# Mutating a nanobody against an OmpR-family response regulator

The target is a Flavobacteriaceae DNA-binding response regulator of the OmpR family, with REC and winged-helix domains.

Target sequence: MDTQPRKKILLVEDDPNFGMVLKAFLEIKKFDVTLCKDGGKALIIVKNQLFDFFILDVMLPNKDGFSIAKELKDKGIKTPFIFLTARIMKEDKVKGFELGALDYLEKPFDPDILYLKIQALLGKQSEVVLDDESTIYEIGNFKLDVVKRVLVLNDIETKLTYKESELLKMLIAFKDNILLRSQALSEIWGDDNYFTTKSMDVYITKLRKYLKSDKENKIEIQNIHGKGFRLILNE

Starting nanobody, numbered sequentially rather than by an antibody scheme: QVQLQESGGGLVQAGGSLRLSCAASGNTFSGSVDGWYRQAPGKEREFVAAIFSGDITAYADSVKGRFTISRDNAKNTVYLQMNSLKPEDTAVYYCASGMVAYWGQGTQVTVSS

All structures and effects described here come from structure prediction, and no binding has been measured.

## Trial 1: alanine 50 to methionine and isoleucine 56 to leucine

Mutating alanine 50 to methionine and isoleucine 56 to leucine, both in CDR2, ranks far lower than the starting design, which remains the parent. In the parent, Ala50 grazes target Val21 and Ile56 rests against target Ile28. The variant cannot be placed reliably. Methionine may be too long for the space, but the two mutations cannot be judged separately.

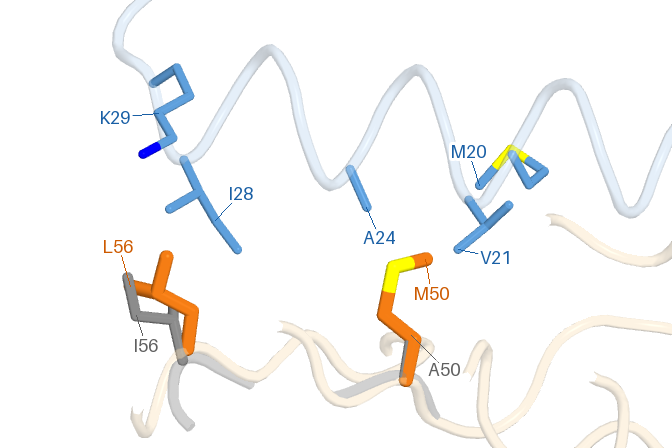
Alanine 50 to methionine and isoleucine 56 to leucine on the parent's pose, with old side chains gray, new ones orange, and target Met20, Val21, Ala24, Ile28 and Lys29 blue. Throughout, dashed lines are the polar contacts of just the one model drawn; the text follows the consensus of the predictions, so the two can differ.

## Trial 2: phenylalanine 52 to tryptophan and valine 100 to isoleucine

The predicted effect of phenylalanine 52 to tryptophan with valine 100 to isoleucine is strongly negative. In the parent, CDR2's Phe52 lies across target Val21, Phe25 and Ile28, a hydrophobic helix face, while CDR3's Val100 meets target Phe18. Both mutations add bulk, and either could spoil a close fit, but there is no dependable pose to show which.

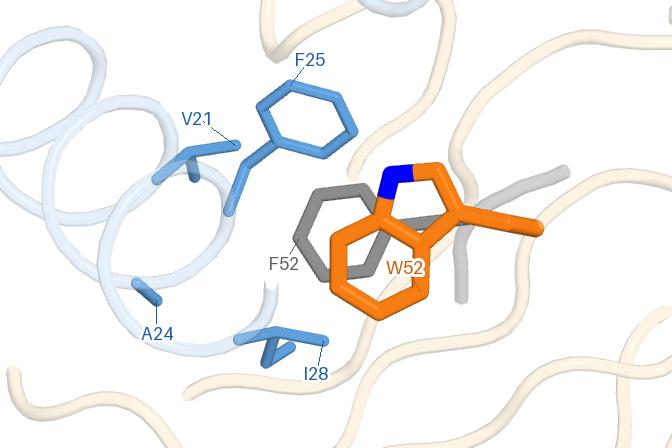
Phenylalanine 52 to tryptophan, with target Val21, Ala24, Phe25 and Ile28.

## Trial 3: serine 53 to glycine

With serine 53 mutated to glycine, the nanobody is predicted to bind more weakly. This CDR2 serine hydrogen-bonds to target Asp112, whereas glycine makes no consistent contact. Losing that bond is the likely cost, perhaps along with a looser loop.

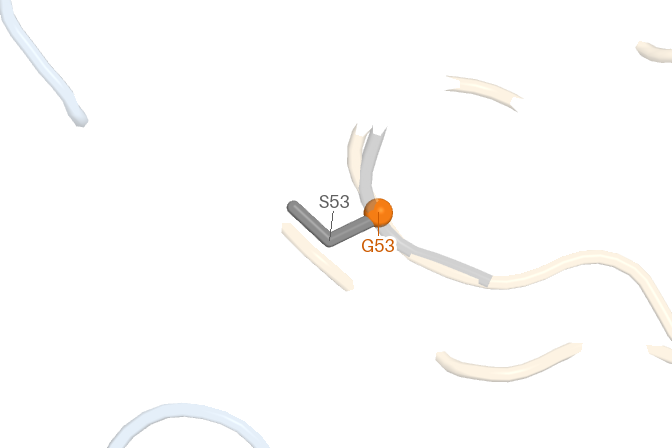
Serine 53 to glycine, with the parent laid onto the new pose.

## Trial 4: glycine 31 to leucine

Glycine 31 to leucine, in CDR1, leaves the ranking essentially unchanged and is not kept. Glycine only brushes target Asp110, while leucine settles against target Pro108. Elsewhere, binder Met99 picks up target Phe109, but binder Val33 and Phe47 lose their packing against target Pro111 and Val21, respectively. The gains and losses seem to cancel.

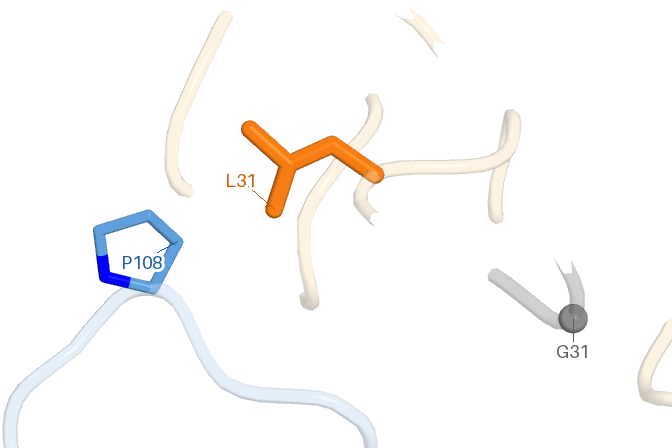
Glycine 31 to leucine beside target Pro108, with the parent laid onto the new pose.

## Trial 5: glycine 98 to leucine

Changing glycine 98 to leucine in CDR3 has a large negative predicted effect. The glycine makes only glancing contact with target Pro108, and the variant finds no convincing binding mode. Leucine might disturb the loop that presents its neighbours, Met99 and Val100, to the target.

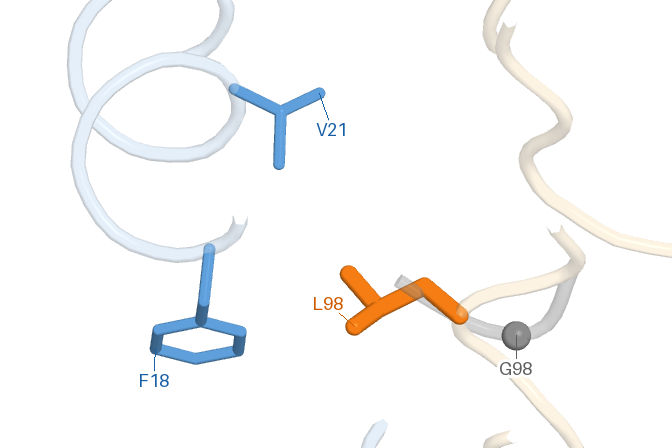
Glycine 98 to leucine on the parent's pose, with target Phe18 and Val21.

## Trial 6: valine 33 to threonine

Valine 33 to threonine ranks higher, and this variant becomes the parent. The CDR1 valine sits against target Pro111, whereas threonine only skims that proline and target Val21. The contacts do not explain the gain. Threonine keeps the branched shape while trading a methyl for a hydroxyl, which may suit a partly exposed position.

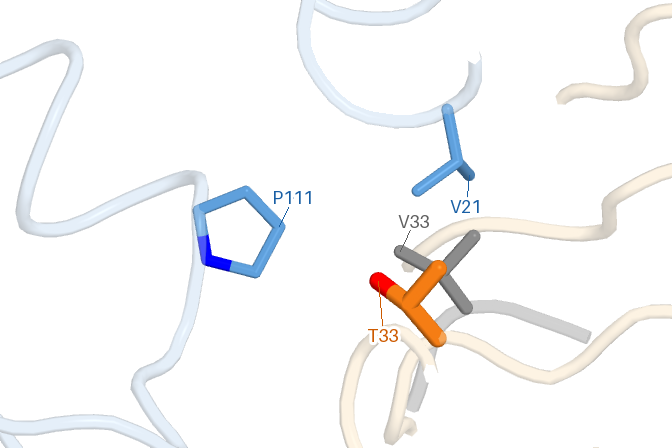
Valine 33 to threonine, with target Val21 and Pro111.

## Trial 7: glycine 98 to leucine and tyrosine 102 to alanine

Combining glycine 98 to leucine with tyrosine 102 to alanine gives a design predicted to bind much more weakly than the new parent. Both original CDR3 residues lightly touch target Pro108, and the variant has no trustworthy pose. Leu98 alone is damaging in trial 5, so this says little about Tyr102, except that removing its ring offers no rescue.

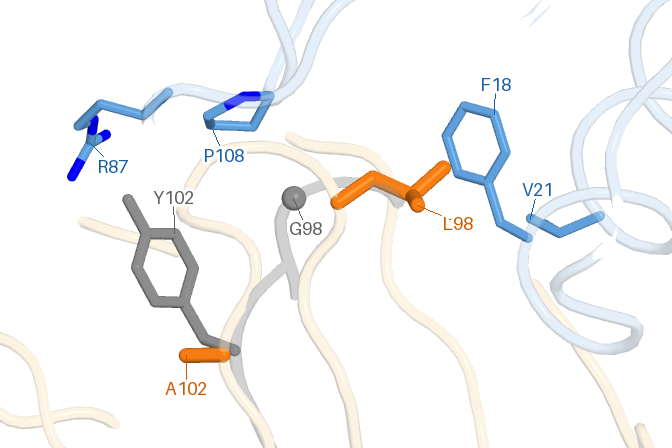
Glycine 98 to leucine and tyrosine 102 to alanine on the parent's pose, with target Phe18, Val21, Arg87 and Pro108.

## Trial 8: glycine 98 to asparagine and valine 100 to leucine

Together, glycine 98 to asparagine and valine 100 to leucine have a positive predicted effect, and both are carried forward. Asn98, like glycine, just reaches target Pro108. Val100 contacts target Asn17 and Phe18 in the parent, and leucine keeps both while extending to Val21.

In the nanobody framework, Tyr37 gains target Val21, and Arg45 and Phe47 form backbone hydrogen bonds to target Asn17, although Trp103 loses its packing there. Leucine's longer reach is a plausible cause of the gain, but neither mutation is tested alone. Position 98 evidently can accept a side chain in this setting.

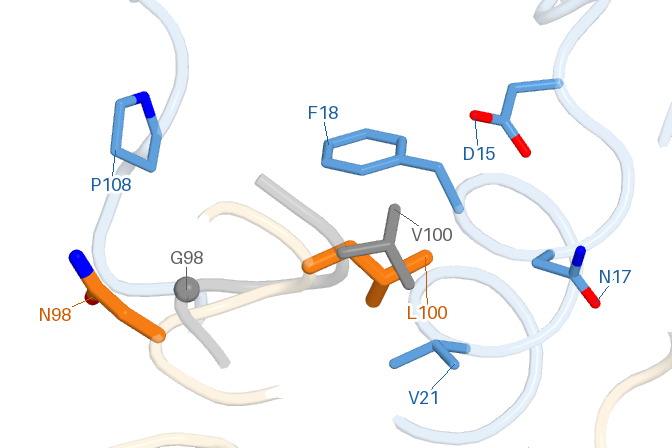
Glycine 98 to asparagine and valine 100 to leucine, with target Asp15, Asn17, Phe18, Val21 and Pro108.

## Trial 9: leucine 100 to aspartate

Leucine 100 to aspartate ranks far lower. A hydrophobic side chain nestled against target Asn17, Phe18 and Val21 gives way to a carboxylate near target Asp15, so lost packing and charge repulsion probably both contribute. Binder Arg45 also loses its hydrogen bond to target Asn17. The bond from binder Ser53 to target Asp112, absent in this parent, returns without making up the difference.

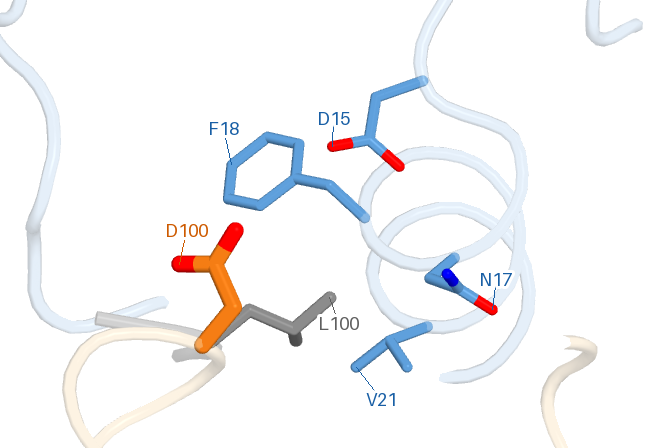
Leucine 100 to aspartate, with target Asp15, Asn17, Phe18 and Val21.

## Trial 10: alanine 58 to proline

For alanine 58 to proline, in CDR2, the predicted effect is strongly negative. Alanine has marginal contact with target Ala24 and Ile28; proline retains only the latter, while binder Met99 gains target Phe109. Such small shifts hardly account for the drop. Proline restricts the backbone and lacks an amide hydrogen, so it may strain the nanobody's own fold.

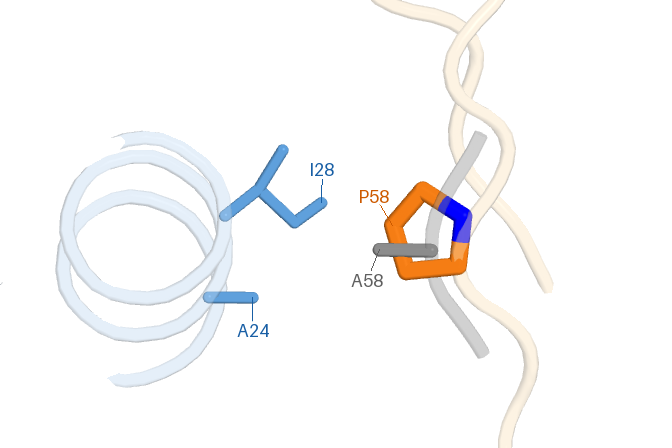
Alanine 58 to proline, with target Ala24 and Ile28.

## Trial 11: isoleucine 56 to glutamate

With isoleucine 56 mutated to glutamate, the design is predicted to bind more tightly and becomes the parent. Glutamate still leans on target Ile28, presumably through its methylene groups. Nearby, binder Phe52 adds target Ala24, and binder Ser53 regains its hydrogen bond to target Asp112. The carboxylate may benefit from solvent or from target Lys29, although no salt bridge is established.

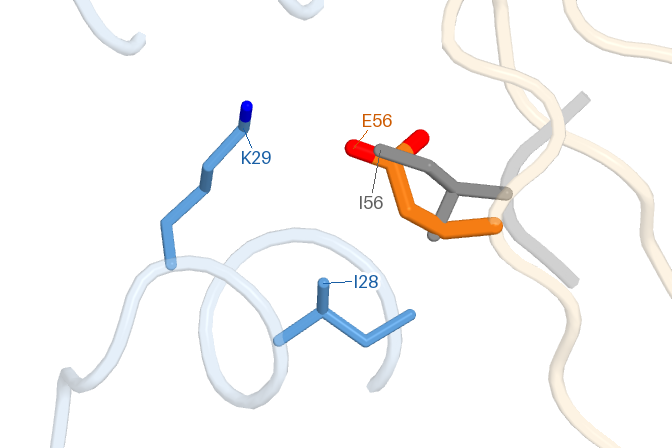
Isoleucine 56 to glutamate, with target Ile28 and Lys29.

## Trial 12: leucine 100 to histidine

The variant carrying leucine 100 to histidine ranks lower. Histidine holds on to target Asn17 and Phe18 but gives up Val21, and binder Met99 loses target Leu22. A flat, polar ring appears to fill this largely hydrophobic site less well than leucine.

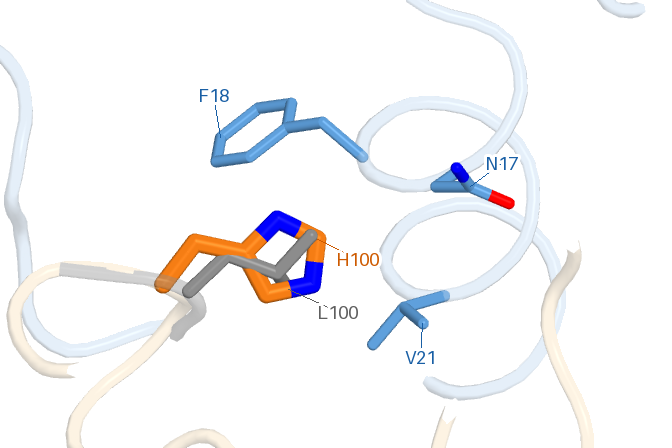
Leucine 100 to histidine beside target Asn17, Phe18 and Val21, with the parent laid onto the new pose.

## Trial 13: methionine 99 to proline

Methionine 99 to proline is predicted to make the nanobody bind far more weakly. From CDR3, the methionine spans target Phe18, Val21, Leu22 and Pro111, linking two parts of the site. With proline, no reliable complex emerges. The mutation removes a long hydrophobic side chain and constrains the loop, and either could be responsible.

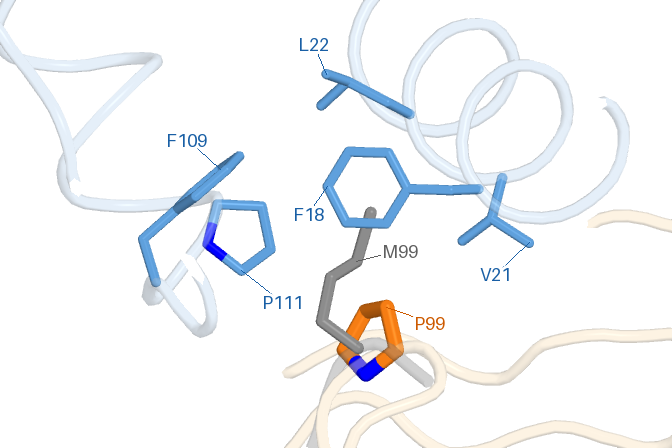
Methionine 99 to proline on the parent's pose, with target Phe18, Val21, Leu22, Phe109 and Pro111.

## Trial 14: serine 53 to aspartate and asparagine 98 to glutamate

Pairing serine 53 to aspartate with asparagine 98 to glutamate has a negative predicted effect. Where serine hydrogen-bonds to target Asp112, aspartate brings two negative charges together. Glu98 keeps asparagine's faint contact with target Pro108. Repulsion at position 53 is the more obvious explanation, though Glu98 may contribute.

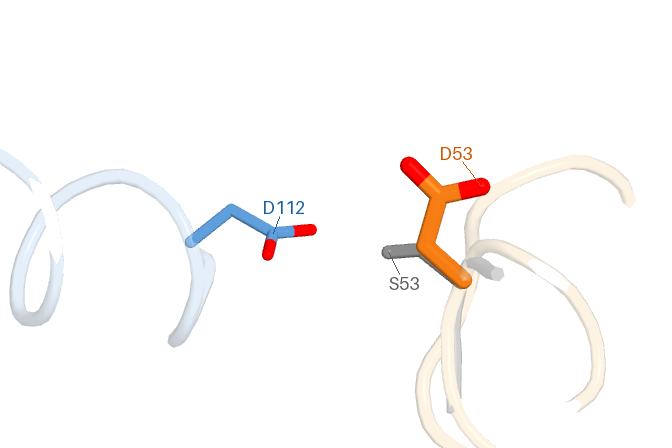
Serine 53 to aspartate, with target Asp112.

## The resulting design and what the target favors

The best design is the one from trial 11, which ranks far higher than the start and has a confidently predicted interface. It carries valine 33 to threonine, isoleucine 56 to glutamate, glycine 98 to asparagine and valine 100 to leucine.

Final sequence: QVQLQESGGGLVQAGGSLRLSCAASGNTFSGSTDGWYRQAPGKEREFVAAIFSGDETAYADSVKGRFTISRDNAKNTVYLQMNSLKPEDTAVYYCASNMLAYWGQGTQVTVSS

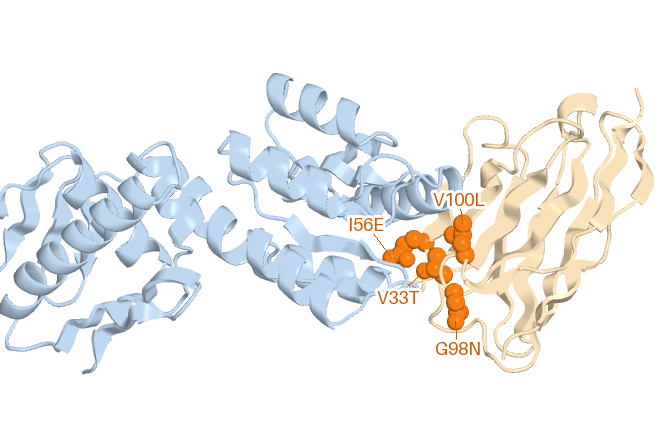
The final complex, with the target pale blue, the nanobody pale orange and the mutated side chains as orange spheres.

The predictions favor a binder that covers the target's hydrophobic helix face from Phe18 to Ile28. In the nanobody, that means a long, flexible hydrophobic residue at 99, leucine at 100, and the aromatic rings of Tyr37, Phe47 and Phe52, all converging on target Val21. Around them, binder Ala101 meets target Pro108, binder Arg45 and Phe47 make backbone hydrogen bonds to target Asn17, and a small, neutral hydrogen-bond donor at 53 suits target Asp112.

Polar residues are favored at some flanking binder positions: threonine at 33, glutamate at 56 and, at least alongside Leu100, asparagine at 98. The predictions argue against acidic side chains facing target Asp15 or Asp112, and against proline at binder positions 58 or 99, glycine at 53, leucine at 98 and histidine at 100. Extra bulk at 50 or 52 is also suspect, though tested only in paired mutations.